The target is bacteriohemerythrin.

Target sequence: MLFKWKDEFNTGIDEIDLQHRKLFELGSEIYVLATLKDGLDHYDEIIKILDELKNYAVYHFDFEEKYMSSKNFSYLDEHKKLHSAFIDKISSIESKDVDDKQKTVLLQLLDFTANWIGNHILKEDFKYKDL

Starting nanobody: EVQLVESGGGVVQPGGSLRLSCAASGFTSNIFARYWYRQAAGIERELIASIMRSGFTKYVDSVKGRFTISRDNSENTMYLQMNSLRAEDTGLYYCAAVVLIGLGEHEQYWGQGTLVTVSS

This is the structural model for those sequences.
Amino acid sequence: MLFKWKDEFNTGIDEIDLQHRKLFELGSEIYVLATLKDGLDHYDEIIKILDELKNYAVYHFDFEEKYMSSKNFSYLDEHKKLHSAFIDKISSIESKDVDDKQKTVLLQLLDFTANWIGNHILKEDFKYKDL
Amino acid sequence: EVQLVESGGGVVQPGGSLRLSCAASGFTSNIFARYWYRQAAGIERELIASIMRSGFTKYVDSVKGRFTISRDNSENTMYLQMNSLRAEDTGLYYCAAVVLIGLGEHEQYWGQGTLVTVSS
């Protein structure tokens, strides 16, 4: 299951945890739209929500970076680079024109996004949770 | 749990109009998509219109330009405005909802239906 929330993702910082859950909610909405078997084409809504996910990720990363700065987190610059690389990757994929293969490309993007966010939380965000 | 109750069905002449309502109760904040289906006698239930939580709407070709799906500000009631009705529109009209039950998982709920008869 893509974008499945796990209790191990909770950092204990309420606002950060809320924002992480929102990222997973947006991703799961795209996943549900991409996998609905109602016989309808949902690409217009999928693209809209994908833009929302990207914009929310930028907002979340800015909030997170300010939090880390306020705590004098020593690996802030490294963390910022990871955030920038993710946004660049998503923006690069989002700009591609997809026609007969739209579902395959979209599912690959969703798989990348879900795995990246989960791993980023556990490997990188947990470094600042006890500051 | 979500419960769906349709109303507004009835008998109408060809060219006439009806407005169907679908009231939702329960955990309605988790409703992701809402649908109108119809079922004529002896035929499989068919999807005719959808409205997503985002507000995006879709229609099958046979009702485009004649039917309009909408919802109220509370998003607890969905409507189907049916104009220029034809005999072929006769059937039992169901509302349905897709509810998110976990991230990446969903479940579909159905109303019991409301009968629309277009008599020529």

Every structure and every effect on binding described here is computed rather than measured in an experiment.

The first design carries M52R/L103F. In the starting nanobody, Met52 in CDR2 rests against target His42 and Glu45, and Leu103 in CDR3 against target Trp5 and Ser28. Predicted affinity falls. The model cannot place this binder reliably, so contacts offer no explanation. The starting sequence remains the template, the design on which new mutations are made.

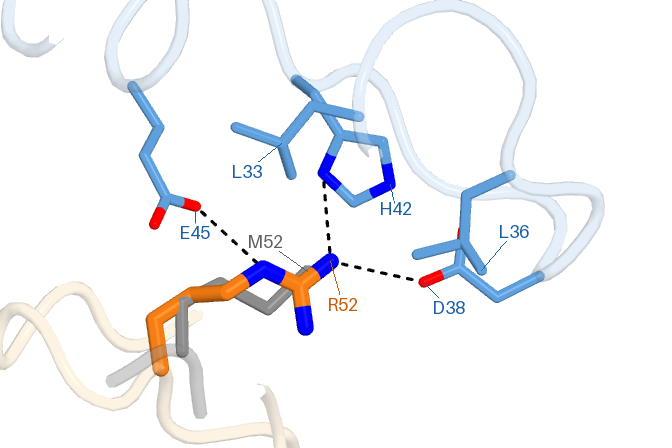
M52R near target His42 and Glu45, with the old side chain gray, the new one orange and target residues blue. In every panel, a dashed line is a polar contact in that particular model; the text follows the consensus of the predictions, so the two can differ.

G102D/G104I replaces two CDR3 glycines. Gly102 has no stable contact, while Gly104 only grazes target Met1, Ser28, Tyr31 and Val32. The pair is predicted to strengthen binding and enters the template. Ile104 lies against target Leu2, Ser28, Tyr31 and Val32, though binder His106 loses target Leu36. Asp102 finds no steady partner, so the added hydrophobic packing is the likelier cause, but neither mutation is tested alone.

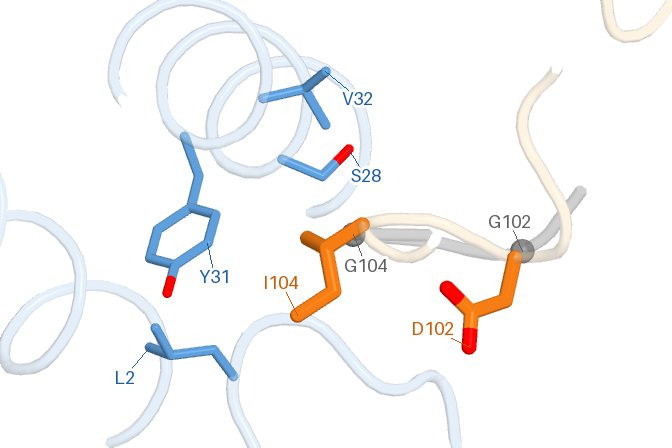
G102D/G104I with target Leu2, Ser28, Tyr31 and Val32.

Also in CDR3, L103V/H106L alters a leucine that now meets target Phe3 and Ser28, and a histidine that skims target Val32 and Leu36. This design ranks higher and becomes the template. Val103 settles against target Met1, Phe3 and Lys4, and Leu106 covers target Val32 and Leu36. Binder Asp102 and Glu105 pick up target Met1, while binder Val98 loses target Leu36. Together, the mutations seem to fit the loop better to the target's N-terminus and hydrophobic patch.

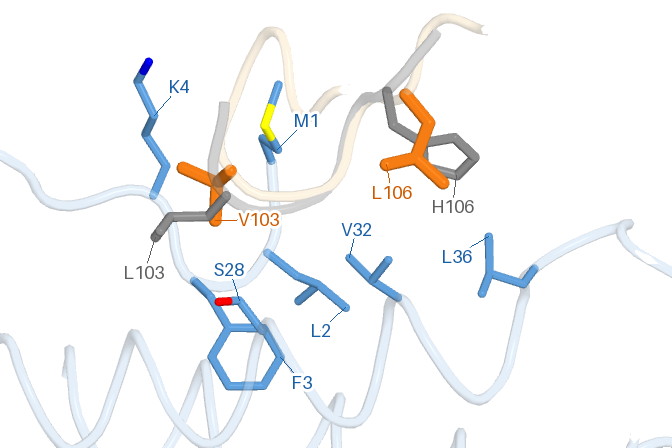
L103V/H106L with target Met1, Phe3, Lys4, Val32 and Leu36.

F56N/L100W changes CDR2's Phe56, which spans target Asp44, Glu45 and Lys48, and CDR3's Leu100, which touches target Val32. Predicted affinity falls sharply. Asn56 hardly reaches target Glu45. Trp100 contacts target Ser28 and Val32, but binder Ile104 loses both. Lost aromatic packing and crowding within CDR3 may each contribute.

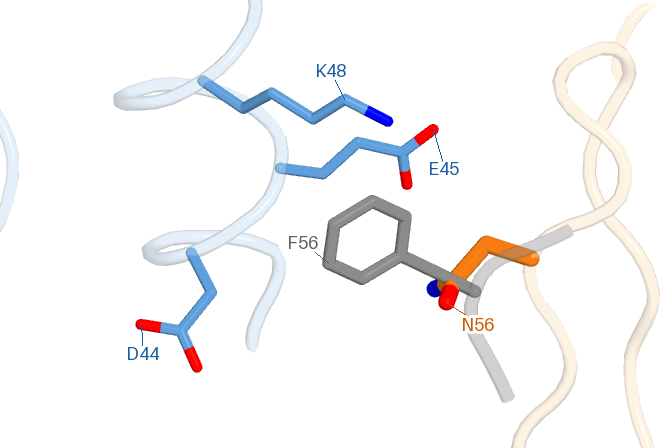
F56N beside target Asp44, Glu45 and Lys48.

S50A removes the hydroxyl from a CDR2 serine that only brushes target Leu40. Predicted affinity is essentially unchanged, and the template keeps serine. Ala50 makes the same glancing contact, suggesting that the hydroxyl contributes little.

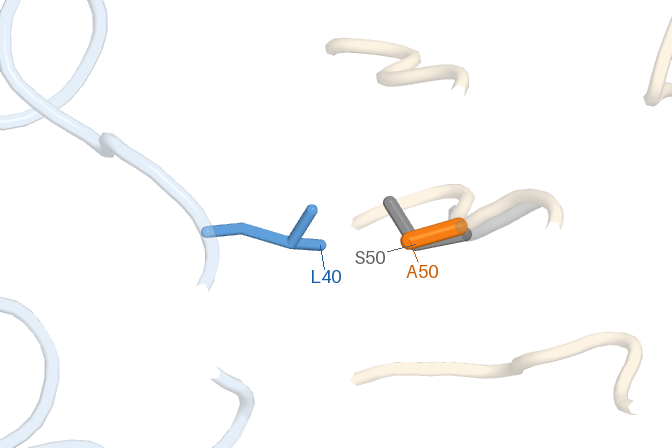
S50A beside target Leu40.

F56L/E105D replaces the binder's ring over target Asp44, Glu45 and Lys48 and shortens the CDR3 glutamate touching target Met1. The predicted effect is negative. Leu56 retains only target Glu45, and Asp105 scarcely meets target Met1. Like asparagine, leucine apparently cannot cover the same stretch of helix as phenylalanine, although Asp105 may share the blame.

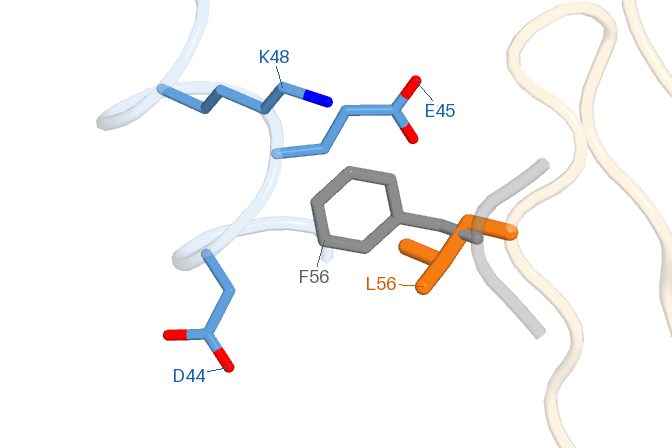
F56L beside target Asp44, Glu45 and Lys48.

S54R swaps out a CDR2 serine that hydrogen-bonds to target Glu45. Predicted affinity rises, and the mutation joins the template. Arg54 forms salt bridges with target Glu29 and Glu52 while lying along target Glu29, Glu45 and Ile49. A long, positive side chain probably suits this acidic patch because it reaches carboxylates that serine cannot.

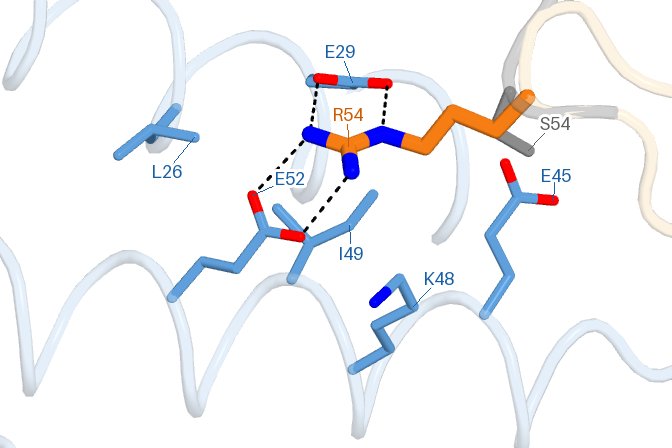
S54R among target Glu29, Glu45, Ile49 and Glu52.

Next comes F32H/V103I. Phe32 in CDR1 sits against target Glu29, Val32, Leu33 and Leu36, and binder Val103 against target Met1, Phe3 and Lys4. The design ranks far lower. His32 keeps only target Val32, Ile103 keeps only target Met1, and neighboring contacts rearrange. A polar ring probably suits the hydrophobic patch poorly, but its effect cannot be separated from the change in CDR3.

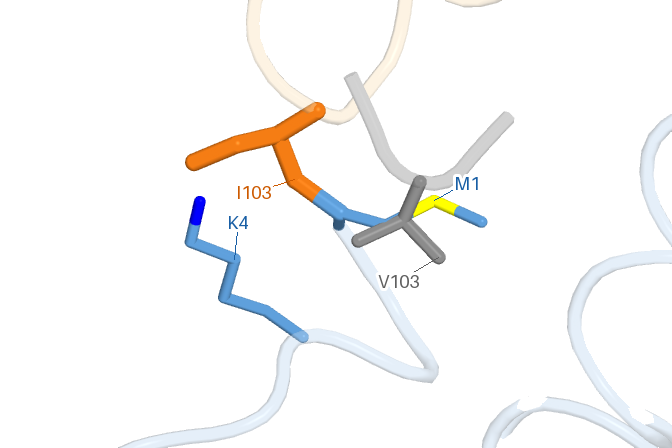
V103I near target Met1 and Lys4, with the old binder overlaid on the new pose.

Y35F/I104N involves CDR1's Tyr35, which touches and hydrogen-bonds to target Asp38, and CDR3's Ile104, now against target Met1, Ser28, Tyr31 and Val32. The pair is predicted to weaken binding greatly. Phe35 lacks the hydroxyl for that bond. Asn104 hydrogen-bonds to target Ser28 and the Leu2 backbone, but gives up target Met1 and Val32. The new polar contacts apparently do not repay the losses.

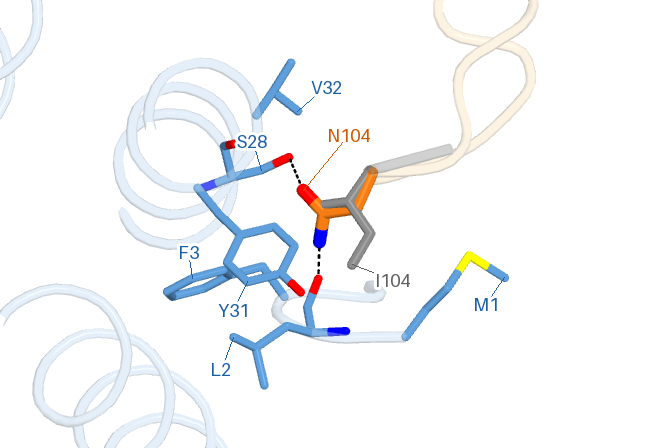
I104N with target Met1, Leu2, Ser28, Tyr31 and Val32.

Y35K/S50R puts positive charges in place of the tyrosine bonded to target Asp38 and the serine near target Leu40. Predicted affinity falls steeply. Despite its complementary charge, Lys35 hardly engages target Asp38. Arg50 gains a hydrogen bond to target His42 and a salt bridge to target Glu45, but binder Met52 loses its packing on both, so the arginine may simply displace useful contacts.

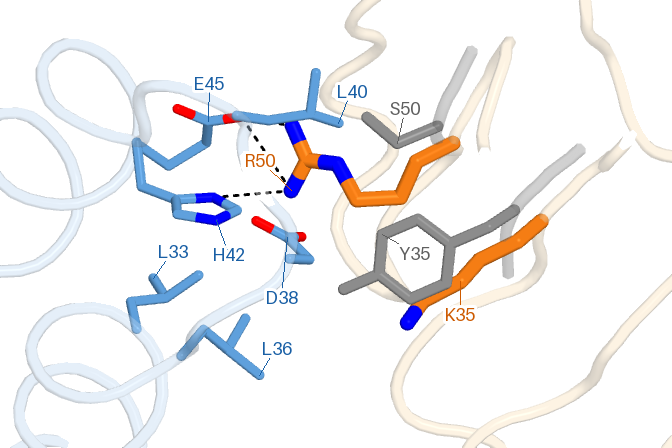
Y35K/S50R with target Asp38, Leu40, His42 and Glu45.

S50K changes only that serine at the edge of target Leu40. The design ranks lower. Lys50 leans on target Leu40 and hydrogen-bonds to target His42. Meanwhile, binder Lys58 trades its hydrogen bond with the target Asp41 backbone for a salt bridge to that residue, and binder Phe32 loses target Leu36. A long side chain here may disturb more than it adds.

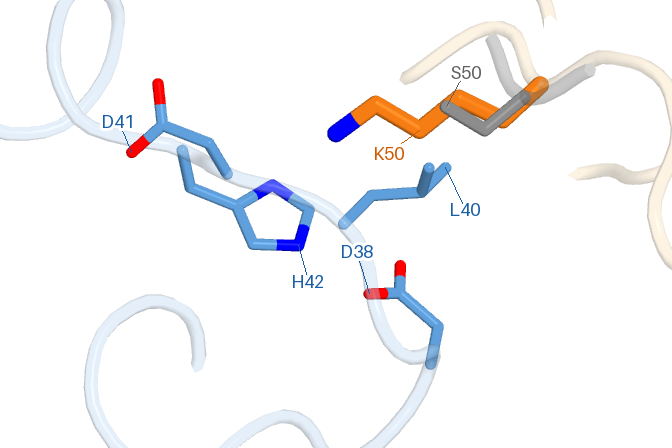
S50K near target Leu40, Asp41 and His42.

In CDR2, M52L/R54D replaces the methionine on target His42 and Glu45 and the arginine bridging target Glu29 and Glu52. The predicted effect is strongly negative. Leu52 preserves the methionine's partners, whereas Asp54 loses the salt bridges and brings a negative charge close to target Glu29. Charge reversal is the likelier cause, though this design does not isolate it.

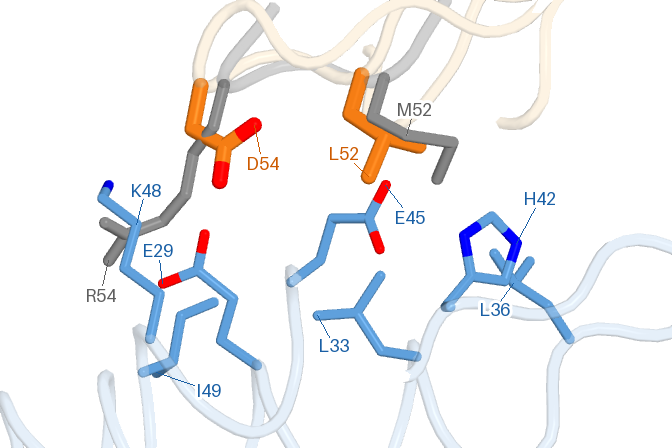
M52L/R54D with target Glu29, His42 and Glu45.

L100F enlarges the CDR3 leucine that rests on target Val32. It is predicted to weaken binding. Phe100 keeps that contact, but binder Ile104 loses target Ser28 and binder Glu105 loses target Met1. As with tryptophan, extra bulk seems to unsettle the loop.

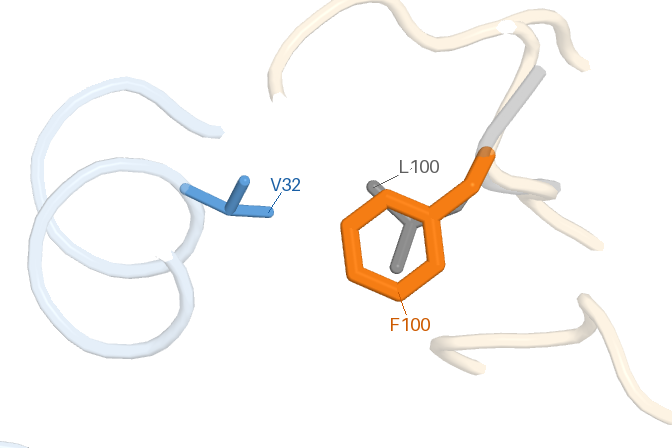
L100F beside target Val32.

L100D turns the same leucine on target Val32 into a short, charged residue. Predicted affinity falls. Asp100 only skims target Ser28 and Val32, and CDR2 loses some packing on target Asp44 and Glu45. Taken together, the variants suggest that this position needs a hydrophobic side chain of moderate size.

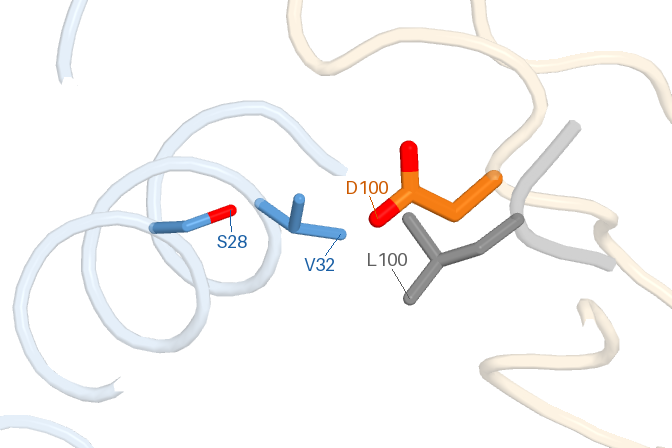
L100D near target Ser28 and Val32.

A33G/V103L alters a CDR1 alanine with no stable contact and the CDR3 valine on target Met1, Phe3 and Lys4. This combination ranks lower. Leu103 shifts to target Phe24 and Glu25, with a backbone hydrogen bond to target Ser28, and binder Asp102 loses the salt bridge it makes to target Lys4 in the template. Leucine may draw this part of the loop off the N-terminus, though glycine's flexibility could also matter.

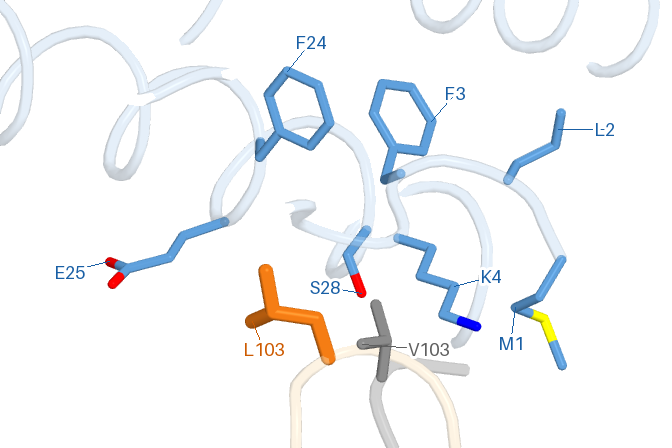
V103L with target Met1, Lys4, Phe24, Glu25 and Ser28.

Y35H/E105Y exchanges the binder's partners for target Asp38 and Met1, respectively. The predicted effect is large and negative. His35 makes only faint contact with target Asp38, and Tyr105 has no lasting partner. Histidine can donate a hydrogen bond, but probably lacks tyrosine's reach.

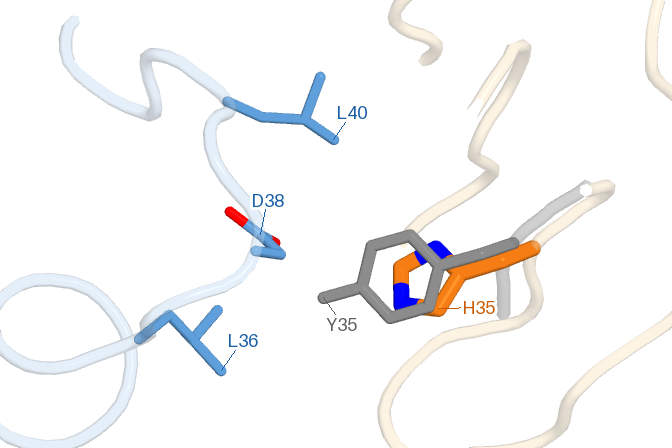
Y35H near target Leu36, Asp38 and Leu40.

In CDR3, I101L/D102S changes an isoleucine with no steady contact and the aspartate that touches target Met1 and pairs with target Lys4. Predicted affinity falls. Neither new residue holds on to the target, so the lost salt bridge is a plausible cause, though Leu101 could also alter the loop's shape.

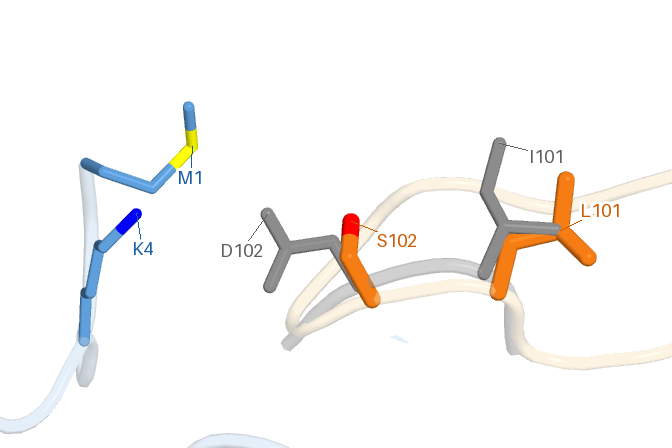
I101L/D102S with target Met1 and Lys4.

R54S/V103F replaces the arginine paired with target Glu29 and Glu52 and the valine against the target's N-terminus. The design ranks much lower. Ser54 hydrogen-bonds to target Glu45 but cannot form salt bridges. Phe103 moves to target Trp5 and Glu25, and binder Asp102 loses target Met1 and Lys4. Losses in both loops probably contribute.

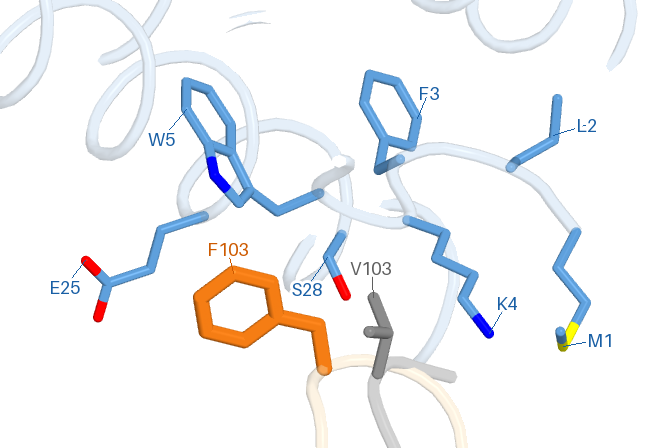
V103F with target Met1, Lys4, Trp5, Glu25 and Ser28.

The best design overall is the template carrying S54R/G102D/L103V/G104I/H106L. It ranks far higher than the starting nanobody, and its interface is predicted with confidence.

Final sequence: EVQLVESGGGVVQPGGSLRLSCAASGFTSNIFARYWYRQAAGIERELIASIMRRGFTKYVDSVKGRFTISRDNSENTMYLQMNSLRAEDTGLYYCAAVVLIDVIELEQYWGQGTLVTVSS

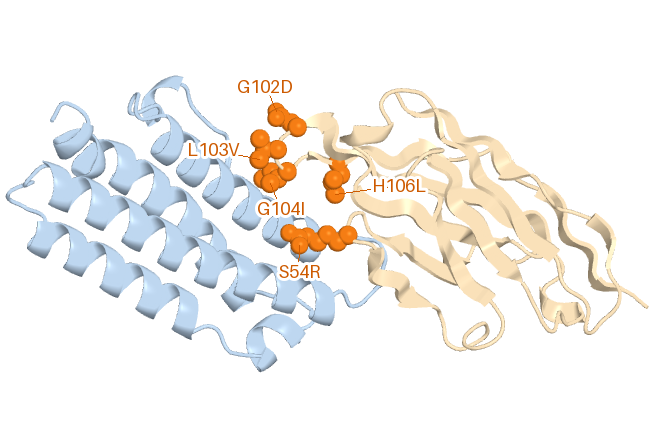
The final complex, with the target pale blue, the binder pale orange and side chains that differ from the start as orange spheres.

The predictions favor a binder that covers the target's hydrophobic patch around Val32 with Phe32 and the aliphatic Leu100, Ile104 and Leu106. Along the target's acidic helical surface, they favor a long, positive Arg54 reaching target Glu29 and Glu52, with Met52 and the broad ring of Phe56 packed nearby. At the target's N-terminus, the preferred combination is a compact Val103 flanked by Asp102 and Glu105. Binder Tyr35 supplies a hydrogen bond to target Asp38 that none of its replacements reproduces, while binder Leu47 and Lys58, never varied, hold target Leu40.

The predictions disfavor aromatic bulk or negative charge at binder position 100 and long, positive residues at 50. They also argue against an acid at 54, smaller side chains at 56, larger ones at 103 and polar ones at 32 or 104, although that evidence comes only from paired mutations.